# Nanobody substitutions against a Chitinophaga caeni DUF4258 protein

The target is the DUF4258 domain-containing protein from Chitinophaga caeni.

Target sequence: MKIIIMSIVVITCLNSGLYSQSMVQQQRIARKMMDTLGLTREKMKRIYNVNISLQELKYEARRQHTNIDSIQVLFQSIENRRDSLYRIIIADSVLFSTYKRKKVQLVSIE

Starting nanobody, numbered sequentially along the chain: QVQLQESGGGLVQAGGSLRLSCAASAAIFSDYDMGWYRQAPGKERAAAAAASLGAGTIAADSVKGRFTISRDNAKNTVYLQMNSLKPEDTAVYYCAAFNIDFVLTAYWGQGTQVTVSS

The predicted pose of the binder on its target:
């Protein structure tokens, strides 16, 4: 049952472009963070796994809410959680501060 | 350097229509969600509508059915069509280039005044 439901969601997201854009974007973010911050490949993989998990929460929030005010409140809480998880993974206060300062560029599509 | 340029604001009677335009550089337009925020007197700036890179749109409940956002990728321009305007829509409207998923604004326009008279 779950495998069938996951397959249907994946196909729908790929057809709409949302799922494929998200996966490509999340991998790009993790690689840009590794390159910019000098992270190990292992830390980059952990960042990618966080990125995918949090993006699934954002997809669910978009399915449940249709107004931009609610979406931004929910997404801000998810971003606060990202910062907590990233602080643990990066494990370096200077590098974490650098990530926060450069976040706009790091998460851009480019 | 001007990175987002709004136009189309003005004075309009209640029930009327107005179309805002926001031109952006190709680099900004290709990299960001585009949208419109508004700030009424004495209120905080709030999102009105957004058009994502993935072709979806989302709006505030207060403007749904009345405001339509669209992108013209060939002209690197986003439009806000505002119909059935009400006095409470009076605000400065700001174009923004932002990342809706990460709740980050990269660029703001300078703003254009919209005034809806009764």
């Amino acid at each position: 049952m779950k495998i069938i439901i996951m397959s249907i969601v994946v196909i729908t997201c790929l057809n709409s472009g949302l799922y494929s854009q998200s996966m490509v974007q999340q991998q790009r973010i993790a690689r840009k963070m590794m390159d910019t911050l000098g992270l190990t490949r292992e830390k980059m993989k952990r960042i990618y796994n966080v990125n995918i998990s949090l993006q699934e929460l954002k997809y669910e929030a978009r399915r449940q809410h249709t107004n931009i005010d609610s979406i931004q409140v929910l997404f801000q809480s998810i971003e606060n959680r990202r910062d907590s998880l990233y602080r643990i993974i990066i494990a370096d206060s200077v590098l974490f501060s650098t990530y926060k300062r450069k976040k706009v560029q790091l998460v851009s599509i480019e | 350097q001007v990175q987002l340029q709004e136009s189309g604001g003005g004075l309009v009677q209640a029930g009327g229509s107005l179309r805002l335009s926001c031109a952006a550089s190709a680099a900004i337009f290709s990299d960001y969600d585009m949208g419109w925020y508004r700030q009424a007197p004495g209120k905080e700036r709030a999102a009105a509508a957004a058009a994502s890179l993935g072709a979806g749109t989302i709006a505030a409940d207060s403007v749904k059915g009345r405001f339509t956002i669209s992108r013209d990728n060939a002209k690197n321009t986003v439009y806000l069509q505002m119909n059935s305007l009400k006095p409470e829509d009076t605000a400065v409207y700001y174009c923004a280039a932002f990342n809706i998923d990460f709740v980050l604004t990269a660029y703001w326009g300078q703003g254009t005044q919209v005034t809806v008279s009764s």

All structures and binding changes described here are computed predictions, unconfirmed by measurement.

## Trial 1: Ile58 to Val and Asp101 to Ile

Binder Ile58, in CDR2, rests against target Thr66, Asn67, Ile68 and Ile71. Binder Asp101, in CDR3, forms a backbone hydrogen bond to target Lys58 and a salt bridge with target Arg62.

The prediction for this pair is that binding goes down. The nanobody adopts a different pose, with Val58 on target Val73 and Gln76 and Ile101 grazing target Leu57. A smaller side chain at 58, lost polarity at 101, or both may undermine the original arrangement. The starting design remains the parent sequence.

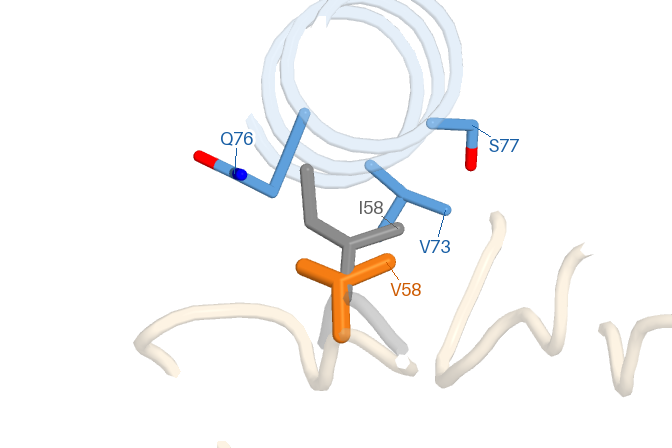
Ile58 to Val near target Val73 and Gln76, with the old binder overlaid on the new pose (old side chain gray, new orange, target residues blue). The close-ups each come from a single predicted structure, whose polar contacts are dashed; a bond that most other predictions lack is treated as absent in the text.

## Trial 2: Phe102 to Gly

Binder Phe102, in CDR3, lies against target Ile29, Glu79, Arg82 and Val107. The predicted interface with glycine is far worse than that of the parent sequence, which is retained. No reliable pose emerges, probably because removing the ring sacrifices buried surface and loosens the loop.

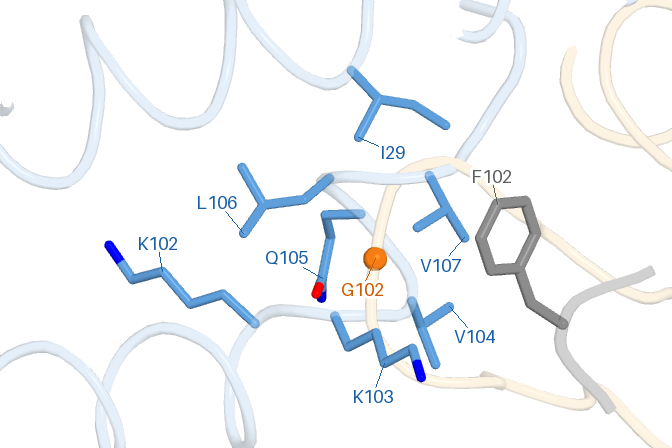
Phe102 to Gly, overlaid on the parent pose, near target Ile29 and Val107.

## Trial 3: Ser30 to Val and Phe102 to Asn

Binder Ser30, in CDR1, only brushes target Ile109, whereas Phe102 sits against the patch containing target Ile29 and Val107. The predictions mark this pair as a heavy loss for binding, and it is dropped. The variant cannot be placed with confidence. A small polar amide is plausibly a poor replacement for the ring, although Val30 may contribute.

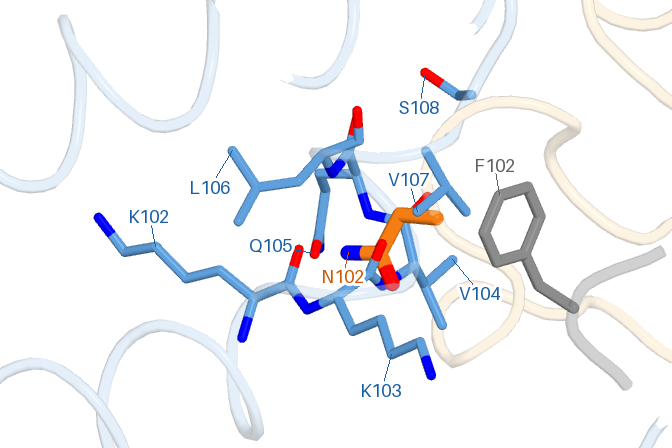
Phe102 to Asn, overlaid on the parent pose, near target Val104 and Val107.

## Trial 4: Ile100 to Leu

Binder Ile100, in CDR3, contacts target Ile68. In silico, the leucine variant's affinity improves over the parent sequence, and the substitution is carried forward. Leu100 lies against target Gln72, and binder Asp61 gains a hydrogen bond to target Asn67. Moving the side-chain branch away from the backbone may let an equally hydrophobic residue fit this helix better.

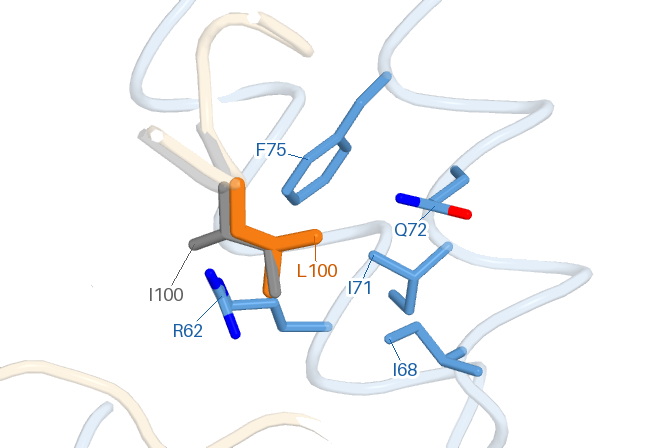
Ile100 to Leu beside target Ile68, Ile71, Gln72 and Phe75.

## Trial 5: Tyr32 to Arg and Asp101 to Trp

Binder Tyr32, in CDR1, grazes target Val104, while Asp101 bonds with target Lys58 and Arg62. With both substitutions in place, the target is predicted to be engaged far worse than by the parent sequence, so neither is kept. No dependable pose is found. Tryptophan may crowd a polar site, or the added positive charge may be unwelcome on this lysine- and arginine-bearing surface.

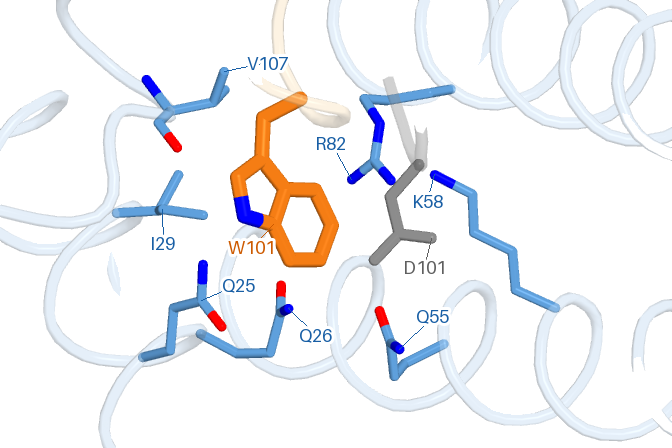
Asp101 to Trp, overlaid on the parent pose, near target Gln55, Lys58 and Arg82.

## Trial 6: Ile58 to Trp

Binder Ile58 covers the target's Thr66 and Asn67 loop and the adjoining helical residues Ile68 and Ile71. The computed verdict on tryptophan is that binding falls sharply, and isoleucine stays. The variant has no credible placement, suggesting that the indole is too bulky for this junction despite being hydrophobic.

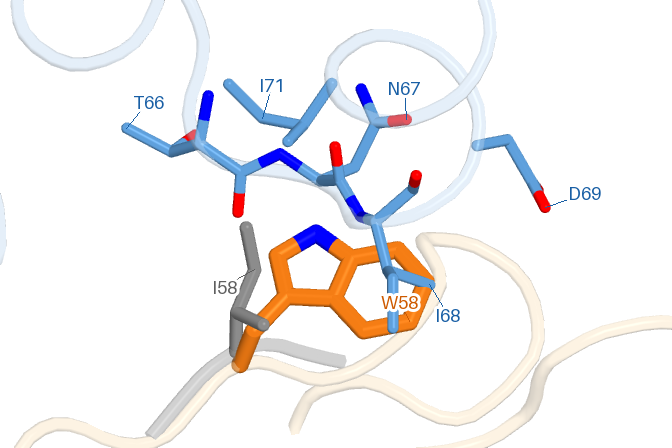
Ile58 to Trp, overlaid on the parent pose, near target Thr66, Ile68 and Ile71.

## Trial 7: Leu100 to Asp and Phe102 to Glu

Binder Leu100 meets target Gln72, and Phe102 contacts target Ile29, Glu79, Arg82, Lys103 and Val107. The modelled interface is much poorer than that of the parent sequence, and the pair is discarded. The pose becomes uncertain. Carboxylates are costly to remove from water, and nearby basic target residues apparently cannot compensate for the lost hydrophobic packing.

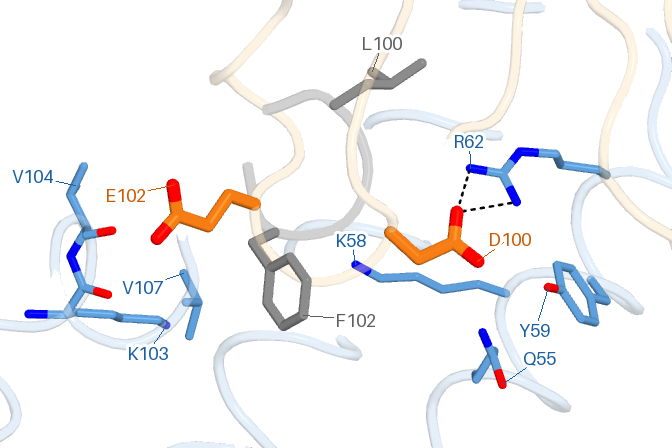
Leu100 to Asp and Phe102 to Glu, with target Lys58, Arg62, Lys103 and Val107.

## Trial 8: Asn99 to Leu and Ala106 to Pro

Binder Asn99 and Ala106, both in CDR3, make marginal contact with target Val107 and Val104, respectively. This pair counts as a major loss for predicted binding and is not retained. No trustworthy pose results. Such light contacts do not explain the decline, though either substitution might distort CDR3, proline by restricting the backbone.

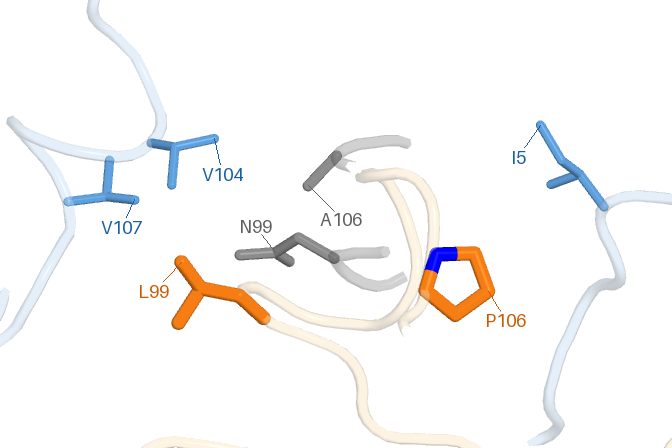
Asn99 to Leu and Ala106 to Pro, with target Ile5, Val104 and Val107.

## Trial 9: Ser52 to Leu and Gly54 to Asp

Binder Ser52 and Gly54, in CDR2, have no consistent contact with the target. The variant's computed affinity improves, and it becomes the parent sequence. Both new residues just reach target Arg62, while binder Leu100 gains packing against target Ile71 and Phe75. The benefit may come from this seating of CDR3 or from an acid near the arginine; neither substitution is isolated.

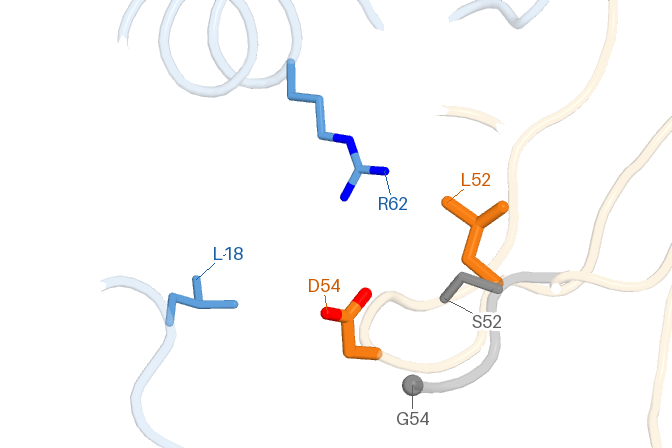
Ser52 to Leu and Gly54 to Asp, with target Leu18 and Arg62.

## Trial 10: Asp31 to Asn and Asp101 to Asn

Binder Asp31, in CDR1, skims target Ile109 and Glu110, and Asp101 still bonds with target Lys58 and Arg62. With both amides in place, modelled engagement is better than for the parent sequence, and both are carried forward.

Asn101 gives up the salt bridge, keeps the backbone hydrogen bond to target Lys58 and adds a hydrogen bond to target Gln55. An amide can both donate and accept hydrogen bonds and is easier to bury than a charge, which may suit this site.

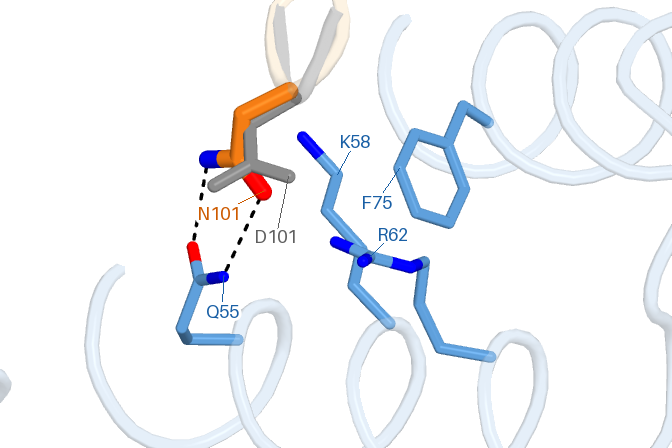
Asp101 to Asn beside target Gln55, Lys58 and Arg62.

## Trial 11: Ala50 to Leu and Leu52 to Gln

In CDR2, binder Ala50 lightly touches target Ile68, as Leu52 does target Arg62. The prediction is that binding drops steeply, so the parent sequence stands. The complex has no well-defined pose. Leucine at 50 may crowd target Ile68, but an effect of the more polar Gln52 cannot be excluded.

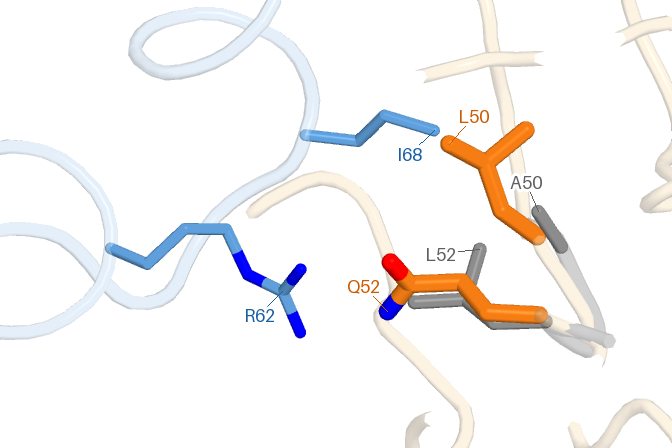
Ala50 to Leu and Leu52 to Gln, overlaid on the parent pose, near target Arg62 and Ile68.

## Trial 12: Ile58 to Leu and Leu104 to Tyr

Binder Ile58 contacts target Thr66, Asn67, Ile68 and Ile71, while Leu104, in CDR3, rests on target Lys103 and Val104. The predicted interface is better than that of the parent sequence, and both substitutions are adopted.

Leu58 retains target Thr66, Ile68 and Ile71, and Tyr104 retains target Val104. Binder Asp54 gains a salt bridge with target Arg62, and binder Lys64 shifts its packing from target Asn67 to Thr66. Binder Leu100 and Phe102 lose contact with target Gln72 and Lys103, respectively. The gain may reflect a small resettling of the interface and cannot be assigned to one substitution.

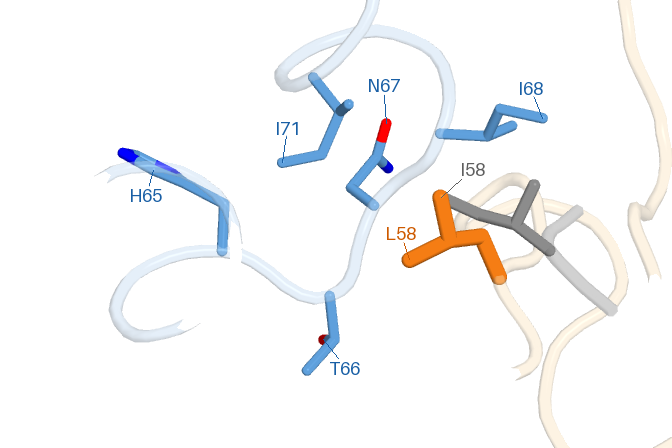
Ile58 to Leu beside target Thr66, Ile68 and Ile71.

## Trial 13: Asp54 to Thr and Leu100 to Arg

Binder Asp54 pairs with target Arg62, and Leu100 lies on target Ile71 and Phe75. The predictions make this pair a severe setback for binding, and it is rejected. No convincing pose remains. The salt bridge is necessarily lost, but the likelier problem is a long, charged arginine facing a hydrophobic patch near target Arg62.

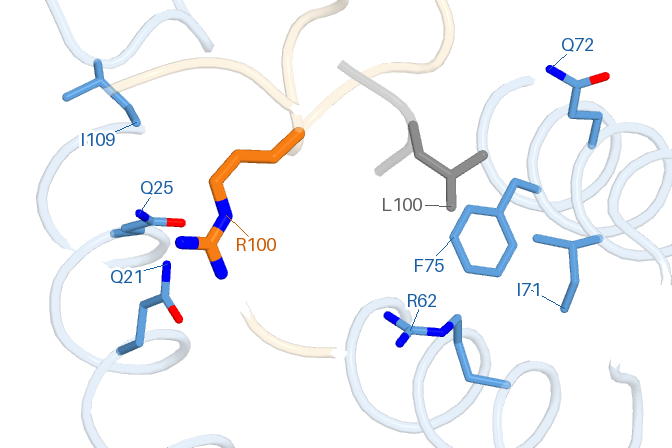
Leu100 to Arg, overlaid on the parent pose, near target Arg62, Ile71 and Phe75.

## Trial 14: Asp54 to Glu and Leu100 to Met

Binder Asp54 again starts on target Arg62, and Leu100 on target Ile71 and Phe75. In silico, affinity declines relative to the parent sequence, which is kept.

Glu54 finds no stable partner, while Met100 contacts target Ile68, Gln72 and Phe75. Binder Ala55 gains a backbone hydrogen bond to target Arg62 and Val103 reaches target Glu79, but binder Leu58 and Lys64 stop packing against target Thr66. Flexible methionine may seat the loop less well than leucine, although this trial does not separate the substitutions.

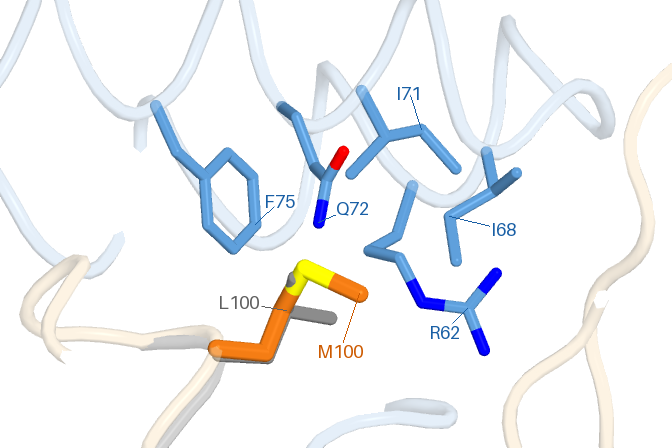
Leu100 to Met beside target Ile68, Gln72 and Phe75.

## Trial 15: Asp54 to Tyr and Ala59 to Leu

Binder Asp54 bridges to target Arg62, and Ala59, also in CDR2, shares a backbone-to-backbone hydrogen bond with target Ile68. With this pair in place, the target is expected to be engaged about as well as by the parent sequence, which stays unchanged.

Tyr54 makes no lasting contact, and Leu59 preserves the backbone bond, which needs no particular side chain. Packing on target Thr66 and a hydrogen bond to target Asn67 are lost, perhaps offset by new packing on target Asn67 and Ile68. The salt bridge appears dispensable here.

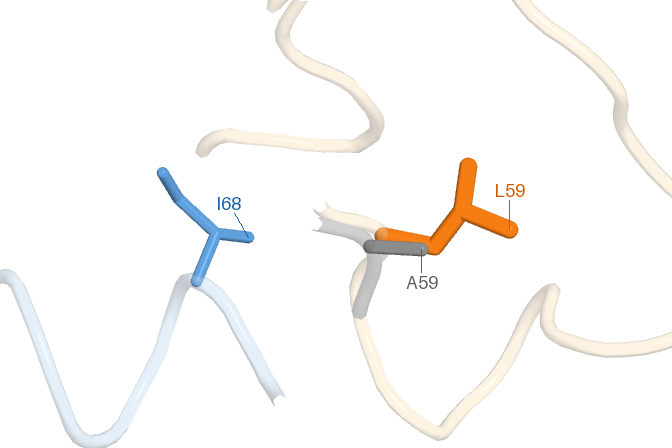
Ala59 to Leu beside target Ile68.

## Trial 16: Asn31 to Thr and Asp54 to Glu

Binder Asn31 brushes target Ile109, and Asp54 holds target Arg62. The computed verdict is that binding is essentially flat, and neither substitution is adopted.

Thr31 has no regular partner, and Glu54 grazes target Gln21. A new backbone hydrogen bond from binder Ala55 to target Arg62 may offset the lost salt bridge and reduced contact with target Thr66 and Asn67. Tolerance of Glu54 here points to Met100 as the likelier liability in trial 14.

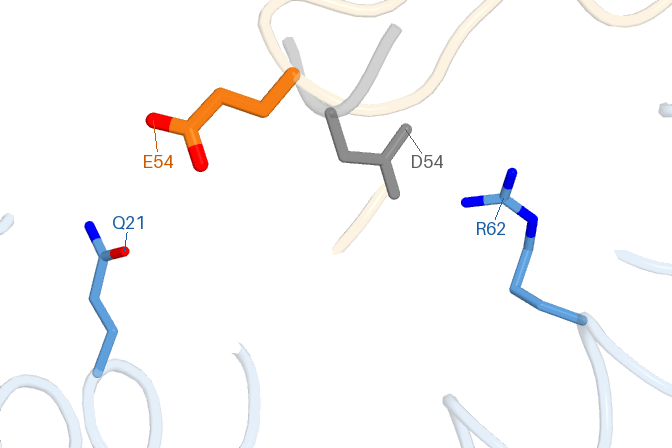
Asp54 to Glu, with target Gln21 and Arg62.

## Trial 17: Leu58 to Arg and Tyr104 to His

Binder Leu58 sits against target Thr66, Ile68 and Ile71, and Tyr104 against target Val104. The modelled interface is far worse than that of the parent sequence, so the pair is dropped. The nanobody cannot be positioned reliably. Placing a charge against the target's isoleucines is a plausible cause, though the smaller histidine may also matter.

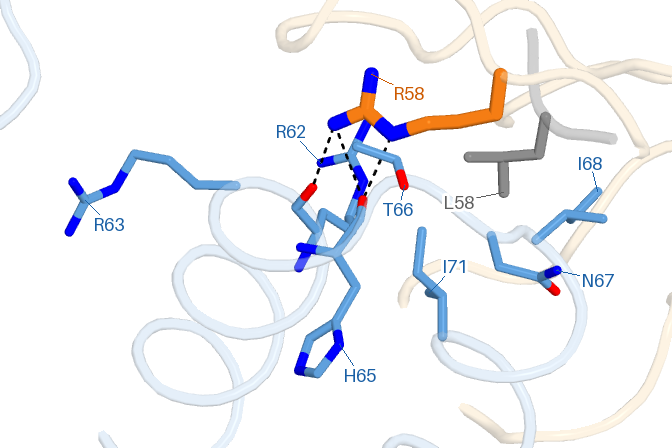
Leu58 to Arg, with target Arg62, Thr66, Ile68 and Ile71.

## Trial 18: Asn31 to Asp

This substitution restores the starting residue at binder position 31, where asparagine only skims target Ile109. The predictions class it as neutral for binding, and the parent sequence keeps Asn31. Asp31 makes no persistent contact. Indifference at this peripheral position suggests that Asn101 supplies the gain in trial 10.

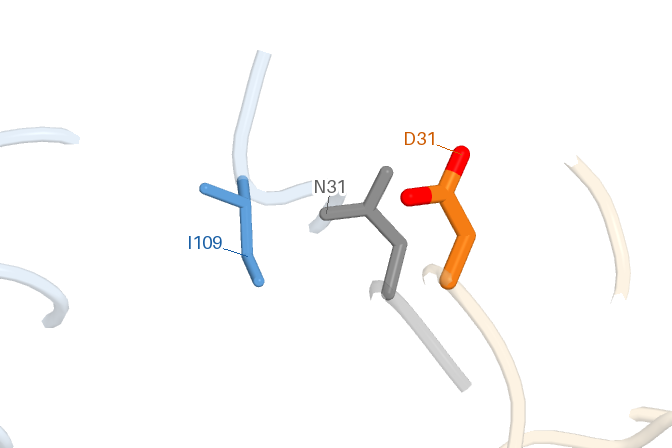
Asn31 to Asp near target Ile109.

## Trial 19: Phe102 to Val

Binder Phe102 spans target Ile29, Arg82 and Val107. The valine variant's computed affinity falls far below that of the parent sequence, and phenylalanine stays. Val102 reaches only target Val107. Hydrophobicity alone therefore seems insufficient, and the site probably needs the ring's reach and breadth.

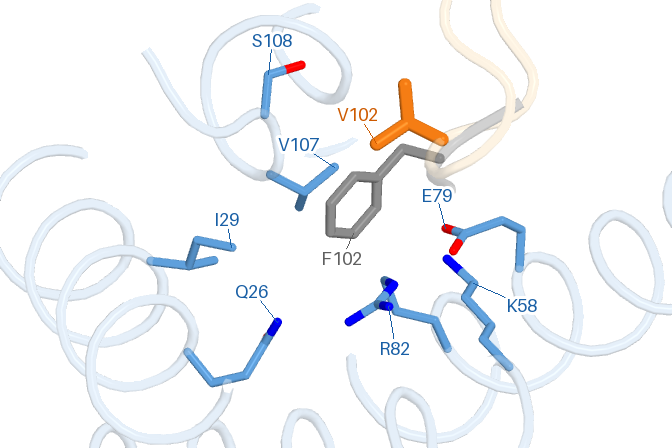
Phe102 to Val, with target Ile29, Arg82 and Val107.

## The resulting design

The best design comes from trial 12 and is predicted to bind far better than the starting nanobody, with a confidently modelled interface. It carries Asp31 to Asn, Ser52 to Leu, Gly54 to Asp, Ile58 to Leu, Ile100 to Leu, Asp101 to Asn and Leu104 to Tyr.

Final sequence: QVQLQESGGGLVQAGGSLRLSCAASAAIFSNYDMGWYRQAPGKERAAAAAALLDAGTLAADSVKGRFTISRDNAKNTVYLQMNSLKPEDTAVYYCAAFNLNFVYTAYWGQGTQVTVSS

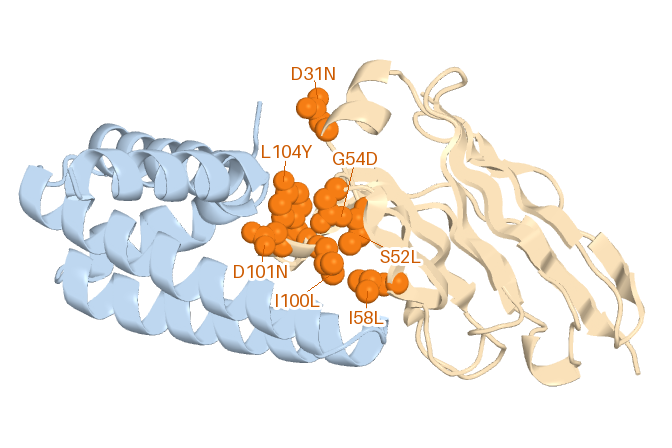
The final complex, with the target pale blue, the binder pale orange and side chains that differ from the start as orange spheres.

## What this target wants from a binder

The predictions favor a largely hydrophobic CDR3 with a polar residue in its midst. Binder Phe102 spans target Ile29, Arg82 and Val107, and every variant replacing it fares far worse. Leucine is preferred at 100, against target Ile71 and Phe75, and asparagine at 101, bonding to target Gln55 and Lys58. Binder Val103 adds packing on target Phe75 and Gln76, as Tyr104 does on target Val104.

A second patch favors a medium aliphatic residue at binder position 58, against target Thr66, Ile68 and Ile71, beside the backbone bond from position 59. Framework residues Tyr37, Ala47, Asp61 and Lys64 meet target Gln72, Ile68, Asn67 and Thr66, respectively, but their preferences are untested. Binder positions 31, 54 and 59 appear tolerant, even though Asp54 forms a salt bridge.

The predictions argue against small or polar residues at 102 and tryptophan at 58. Less certainly, because the evidence comes from paired substitutions, they disfavor charge at 58 or 100, methionine at 100, hydrophobic residues at 101, added bulk at 50, and Leu99 combined with Pro106.